Student: The target is an acyl-CoA thioesterase from Acidobacteriota.

Target sequence: MFVNRKRILIEFGDCDPADIVFFANYFRWFDDCTTALFLAAGLPVRNLFKSYGVMGIPIVDARARFITPSTHGDELEVESRITELRKSSFVITHRFFRKGELTLEGQETRVWAAAHPTESNRMKAVPLPREVIEKLSQNAKPAGRKASRRGARSHH

Starting binder: RELSERELAALNRWIFRVAEAEVQLRNGTMHVSFSRDGDDSRLVLEPRDGRWRLLRRARRRRR

Predicted complex (target, then binder):
């Protein structure tokens, strides 16, 4: 599965009064990075309802290991990848780097969710369509071609 | 109940200094787990209207 990279410039509003990024903002950035990963995979999150009839990809669990603080003016490079695909859920891992040093490791579990058939205002996890699995499983970057054996190995 | 801005800043600094701090989001609440030299603590925080409310505090004891 491919790695998506996104840069984040830390702003004053991201920090607490001691000029350290407030820890909860990293979870908002997970969402931004996952949205960017889906876009790069050809699955714009804003189009999922029209394309697949799902309401979204809600988080059911998220975790972060906080290694070193960042401050306003820092630029973070975030590497995001899907580390697990299940029937109706998937796991995304985010690694935040400042000048090449790891500052935070994050992980979130999300579900492919449709409107619940009988309970209003609820969602139900439903199986990922094969096309979506194929798009999320496409070959990793760099987009170099595989030079060795060709086989009928699908990039699905 | 509500955490003051100073209390949130102190918590934020502590999370980054422990290296083993873990934050888990569960059922719309945020569970902050962190340890320091063998002491484990757990805070359950609720984000609401741009503020943070401490719902409970628990300590994991193993001594």

Tutor: All the structures and binding effects here come from computation rather than measurement.

Student: What does serine in place of Phe16 do, in the binder's helix?

Tutor: Predicted binding is reduced. Phe16 rests against the target's Ile20, Tyr26, Phe66, Thr68 and Pro69. Serine may be too small to cover that patch, though the variant's placement is too uncertain to tell.

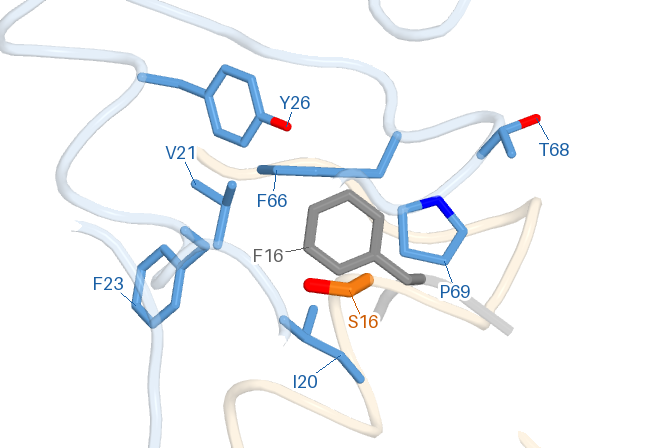
Serine in place of Phe16 near the target's Ile20, Tyr26 and Phe66, with the old side chain gray, the new one orange and target residues blue. In every panel, a dashed line is a polar contact in that particular model; a bond that most other predictions lack is treated as absent in the text.

Student: How about tyrosine in place of Asn12, with isoleucine in place of Phe16?

Tutor: Predicted binding is greatly reduced. The binder's Asn12 hydrogen-bonds to the target's Asp16 and the backbone of its Ile20, Val21 and Phe23. Bulky tyrosine probably cannot reproduce that network, but no reliable complex emerges, and either swap could be responsible.

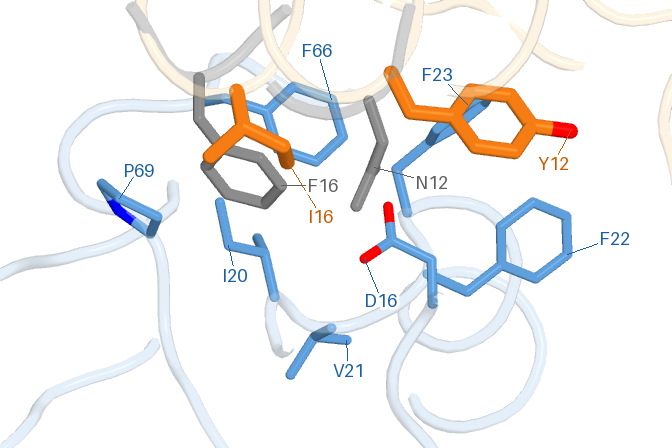
Tyrosine at 12 and isoleucine at 16, near the target's Asp16, Ile20 and Phe66.

Student: And glycine in place of Glu20, at the start of the binder's first strand?

Tutor: This improves predicted binding, and the variant becomes the working design. Neither residue touches the target consistently, so contacts offer no explanation. Glycine's flexibility may help the chain turn from helix into strand.

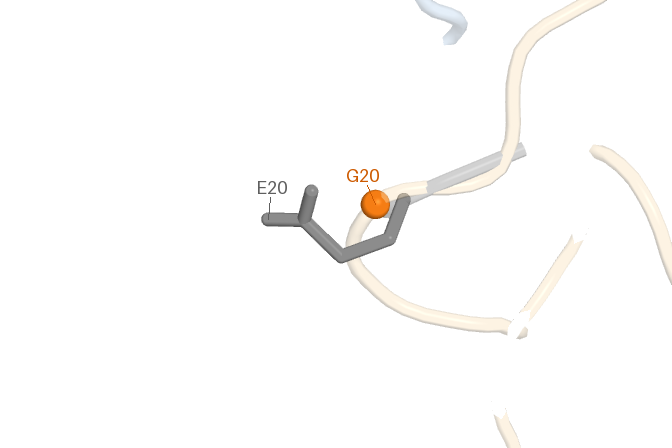
Glycine in place of Glu20, with no target residue near enough to draw.

Student: What about glutamate in place of Ile15, in the helix?

Tutor: Predicted binding is sharply reduced. Ile15 nestles against the target's Phe23 and Phe66. The variant has no dependable placement, plausibly because burying a charge between aromatic rings is costly.

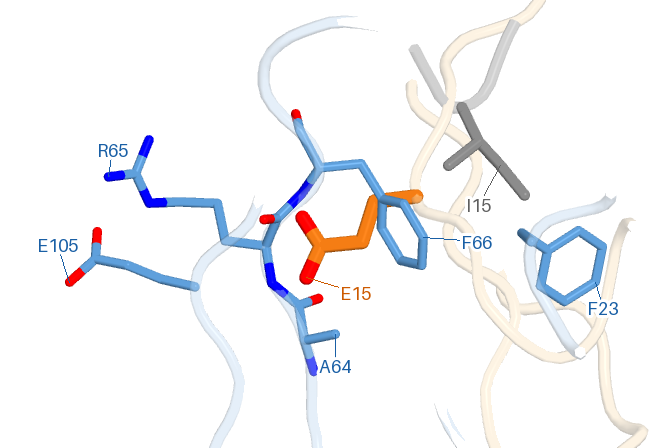
Glutamate in place of Ile15, overlaid on the earlier pose near the target's Phe23 and Phe66.

Student: Suppose we put arginine in place of Ala21 and alanine in place of Leu25?

Tutor: Together they reduce predicted binding. Binder position 21 only grazes the target's Ala64, Arg65 and Phe66 either way. Position 25 keeps its contact with the target's Phe27 and its backbone hydrogen bond to Ala62. With the same partners throughout, the cause is unclear.

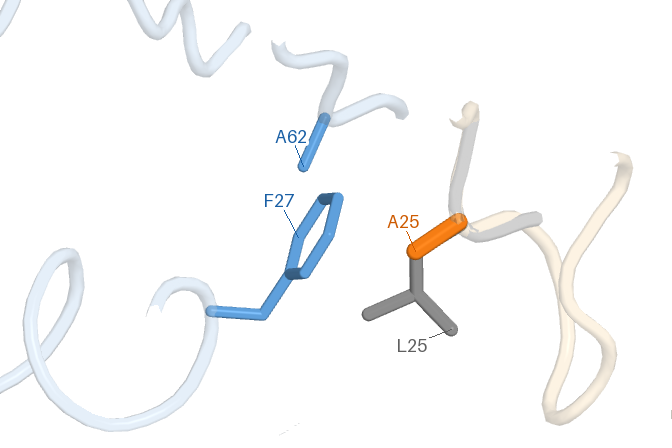
Alanine in place of Leu25, beside the target's Phe27 and Ala62.

Student: What comes of phenylalanine in place of Arg17 and serine in place of Val18?

Tutor: Predicted binding is improved, and both join the working design. Arg17 has no lasting target contact, whereas Phe17 lies against the target's Pro69. The binder's Phe16 also gains the target's Phe23, while loop position 18 stays unengaged. An aromatic ring against proline is a favorable pairing, but its share cannot be separated from the serine's.

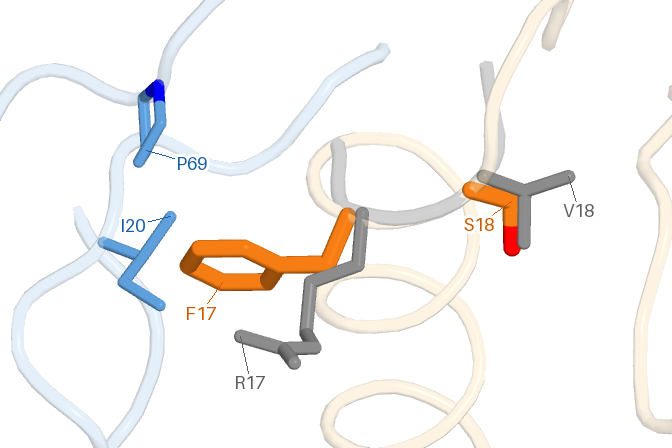
Phenylalanine at 17 and serine at 18, with the target's Ile20 and Pro69.

Student: And tyrosine in place of Met30, with glutamate in place of Asp39?

Tutor: The pair improves predicted binding and is carried forward. On the binder's second strand, Tyr30 meets the same target residues as methionine: Phe23, Ala24 and Phe27. Position 39, on the third strand, makes no steady contact either way. A ring may fit that aromatic surface better, though neither swap is isolated. The gain comes despite the binder's Phe16 losing the target's Phe23, and its Ala21 losing a backbone bond to the target's Phe66.

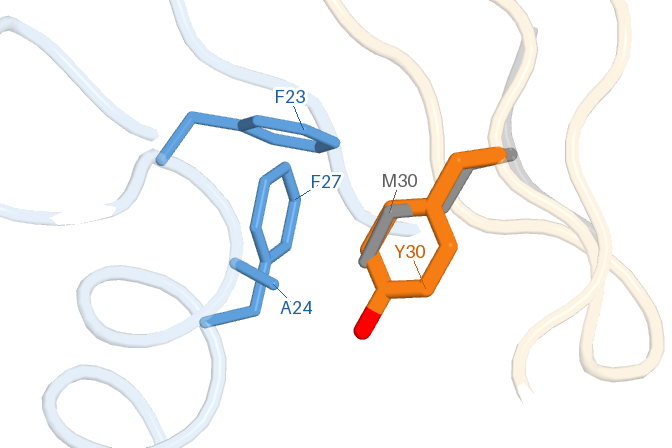
Tyrosine in place of Met30, beside the target's Phe23, Ala24 and Phe27.

Student: What happens with alanine in place of Leu8 and proline in place of Glu22?

Tutor: Predicted binding is much reduced. In the helix, Leu8 leans on the target's Phe22, which alanine scarcely reaches, and the binder's Glu5 loses the target's Pro17. Binder position 22 only skims the target either way, but proline lacks a backbone NH and may distort the strand. Both swaps could contribute.

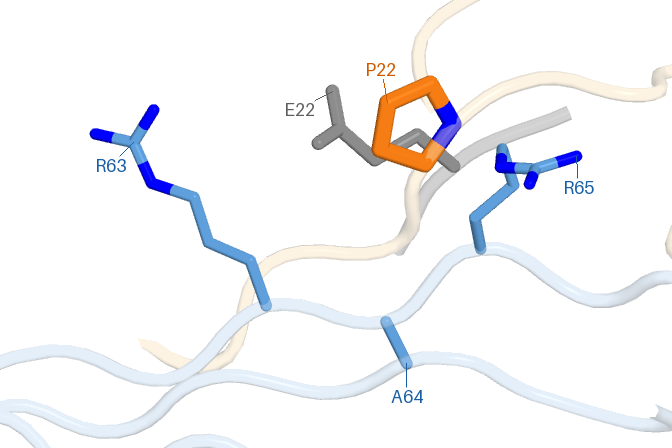
Proline in place of Glu22, near the target's Arg63, Ala64 and Arg65.

Student: How does asparagine in place of Phe16 fare?

Tutor: Predicted binding is improved, so Asn16 enters the working design. It gives up the target's Tyr26 and Thr68, keeps Ile20, Phe66 and Pro69, and adds a hydrogen bond to the backbone of Val21. The binder's Gly20 and Ala21 gain backbone bonds to the target's Phe66, and its Asn12 bonds to the target's Ile20 backbone. A compact amide may let the strand settle closer while reaching a partner that serine could be too short for.

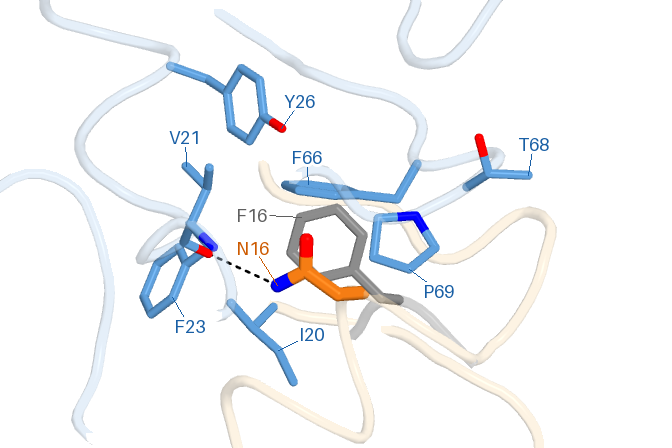
Asparagine in place of Phe16, among the target's Ile20, Val21, Phe66 and Pro69.

Student: What about glutamine in place of Asn12, plus arginine in place of Tyr30?

Tutor: Predicted binding is heavily reduced. The variant cannot be placed with confidence, so the reasons are inferences. Glutamine's extra carbon may push the amide out of Asn12's hydrogen-bond network, while arginine brings a charge to the target's Phe23 and Phe27. Either might suffice.

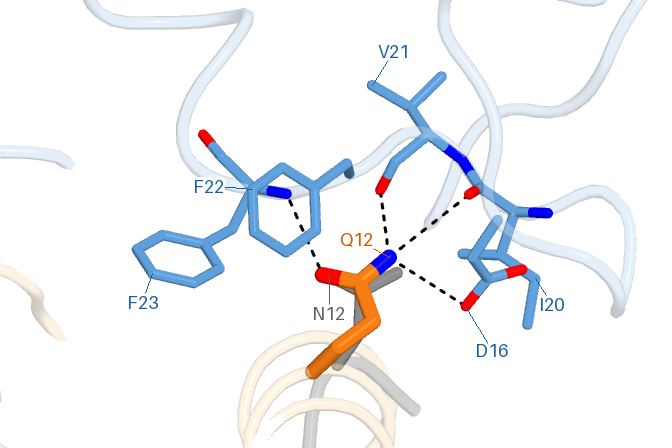
Glutamine in place of Asn12, near the target's Asp16, Ile20, Val21 and Phe23.

Student: And glutamate in place of Arg26, on the first strand?

Tutor: Predicted binding is essentially unchanged, and the working design keeps arginine. Arg26 only brushes the target's Asp61. Glutamate sets a like charge near that aspartate, and the binder's Gln24 stops resting against it. Water may screen the repulsion at this edge of the interface.

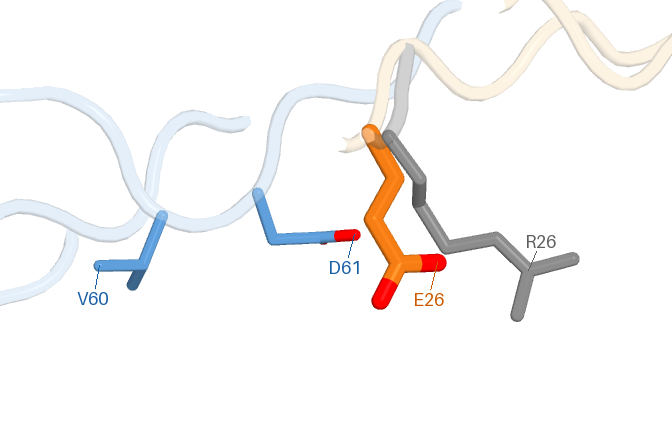
Glutamate in place of Arg26, near the target's Val60 and Asp61.

Student: What does proline in place of Ala19 do, in the loop after the helix?

Tutor: It leaves predicted binding about the same, so alanine stays. Faint contacts with the target's Phe66 and Ile67 disappear, as does the touch of the binder's Leu45 on the target's Phe23. The loop seems to tolerate proline.

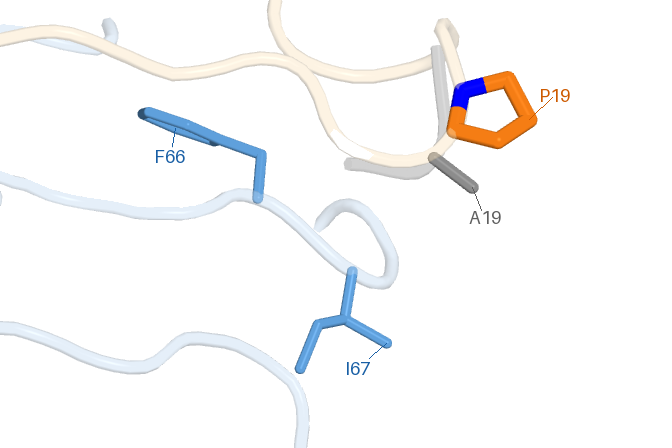
Proline in place of Ala19, near the target's Phe66 and Ile67.

Student: How about isoleucine in place of Val44, on the third strand?

Tutor: Predicted binding is virtually unchanged, and valine remains. Neither of these similar side chains engages the target. The binder's Asn12 loses its bond to the target's Ile20 backbone, so that particular bond appears dispensable.

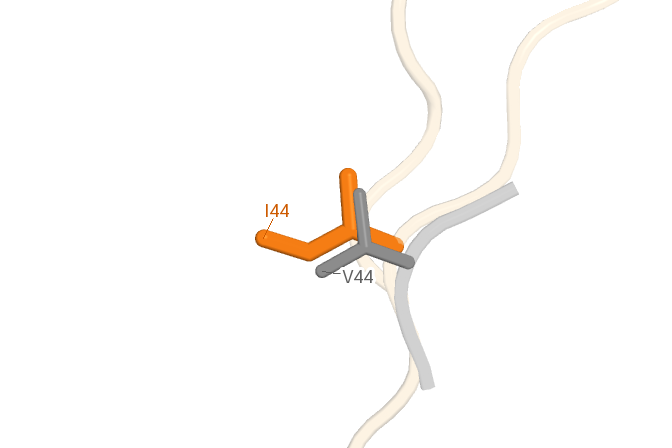
Isoleucine in place of Val44, with no target residue within drawing range.

Student: And phenylalanine in place of Leu8, with glycine in place of Glu22?

Tutor: Predicted binding is greatly reduced. Phe8 keeps the target's Phe22 and adds Phe23, but the binder's Trp52 loses the target's Phe22, perhaps crowded out. Glycine forfeits the contact Glu22 now makes with the target's Arg65 and may loosen the strand. The binder's Gln24 also slips off the target's Asp61. The blame cannot be divided between the swaps.

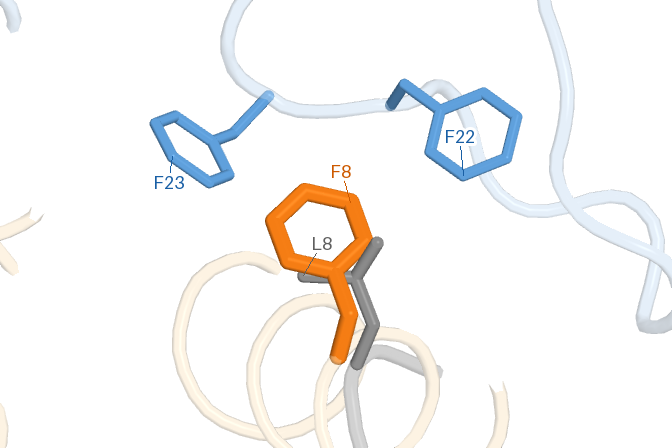
Phenylalanine in place of Leu8, beside the target's Phe22 and Phe23.

Student: What about aspartate in place of Gln24?

Tutor: Predicted binding is about level, so glutamine stays. On the first strand, Gln24 hydrogen-bonds to the target's Asp61 and lies along Arg63. Aspartate keeps only Arg63, whose opposite charge may compensate for the lost bond.

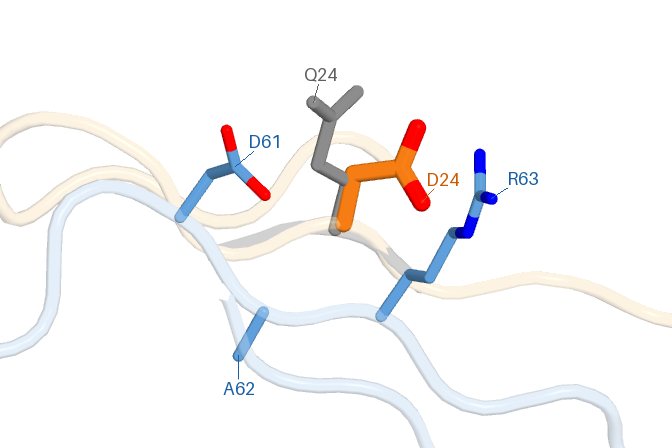
Aspartate in place of Gln24, near the target's Asp61 and Arg63.

Student: Suppose lysine goes in place of Asn16, and histidine in place of Arg26?

Tutor: That reduces predicted binding. Lys16 still bonds to the target's Val21 backbone and touches Phe66 and Pro69, but loses Ile20. His26 gains a bond to the target's Val60 backbone. However, the binder's Gly20 and Ala21 lose their backbone bonds to the target's Phe66, and its Glu22 leaves the target's Arg65. Long lysine may pry the strands apart, though histidine could play a part.

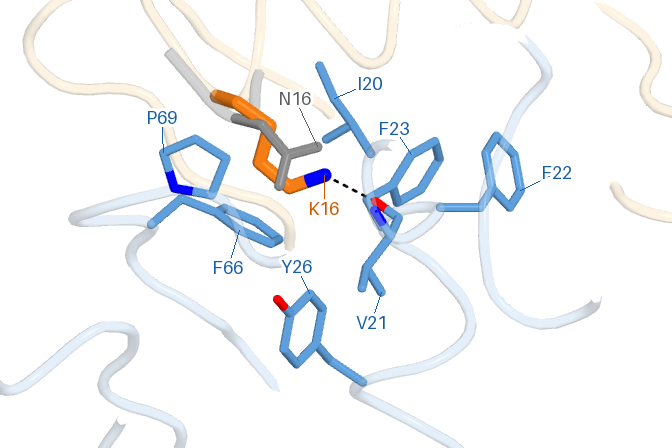
Lysine in place of Asn16, near the target's Ile20, Val21, Phe66 and Pro69.

Student: And methionine in place of Arg13, in the helix?

Tutor: Predicted binding is practically unchanged, and arginine is retained. Arg13 rests against the target's Ile20, which methionine hardly reaches, so this contact probably contributes little.

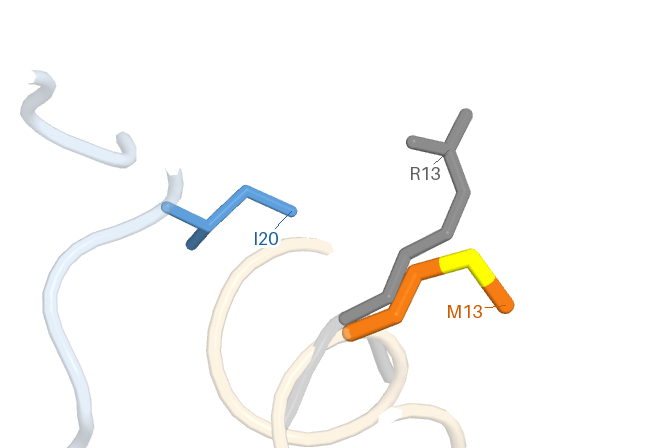
Methionine in place of Arg13, near the target's Ile20.

Student: What comes of glutamine in place of Ile15 and aspartate in place of Leu45?

Tutor: Predicted binding is severely reduced. Both original side chains touch the target's Phe23, and Ile15 also meets Phe66. No trustworthy arrangement emerges for the variant. Polar groups probably suit this greasy patch poorly, as glutamate at 15 suggests, and aspartate might also unsettle the binder's fold.

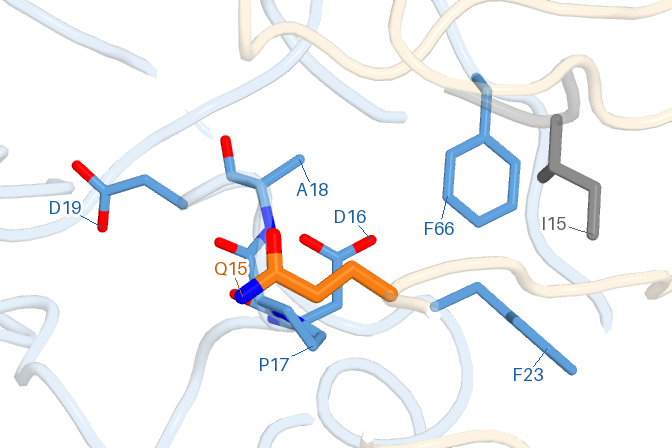
Glutamine in place of Ile15, overlaid on the earlier pose near the target's Phe23 and Phe66.

Student: How about threonine in place of Asn12, with arginine in place of Glu22?

Tutor: Predicted binding is strongly reduced. Shorter, branched threonine only grazes Asn12's partners, and the hydrogen bonds vanish. Arg22 loses the target's Arg65, possibly through repulsion. The binder's Asn16 lets go of the target's Val21 and Phe66, and its Gly20 also loses the backbone bond to Phe66. Either swap may drive this wider loosening.

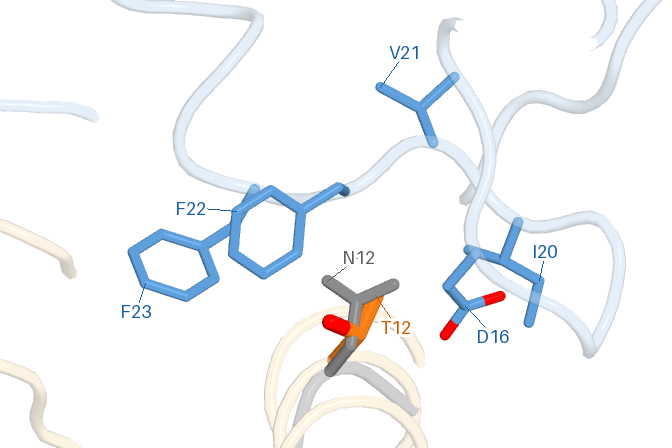
Threonine in place of Asn12, near the target's Asp16, Ile20, Val21 and Phe23.

Student: Which design comes out best overall?

Tutor: The working design with Asn16, Phe17, Ser18, Gly20, Tyr30 and Glu39. Its predicted binding is greatly improved over the start, and its interface is modelled with confidence.

Final binder: RELSERELAALNRWINFSAGAEVQLRNGTYHVSFSRDGEDSRLVLEPRDGRWRLLRRARRRRR

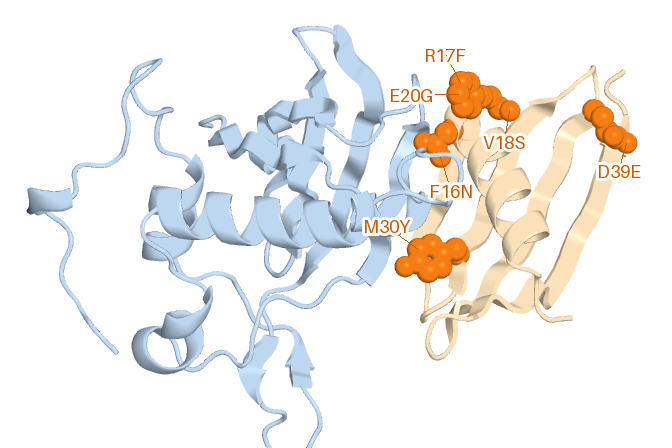
The whole final complex, with the target pale blue, the binder pale orange and side chains that differ from the start as orange spheres.

Student: So what does this target want from a binder?

Tutor: The predictions favor three features. First is a strand pairing backbone to backbone with the target's Ala62, Ala64 and Phe66, through binder positions 25, 23, 21 and 20, with glycine preferred to glutamate at 20.

Second is nonpolar cover for the target's Phe22, Phe23, Phe27 and Phe66, from the binder's Leu8, Ile15, Val23, Leu25, Tyr30, Leu45 and Trp52. The binder's Phe17 extends that cover to the target's Ile20 and Pro69.

Third is a pair of compact amides, the binder's Asn12 and Asn16, bonding to the target's Asp16 and its backbone around Val21. Binder positions 13, 19, 24, 26 and 44 tolerate the single swaps tried.

The predictions argue against glutamate at binder position 15 and serine at 16. They also discourage replacing the binder's Asn12, Leu8 or Glu22, or putting charges at 30 or 45, although that evidence comes only from paired swaps.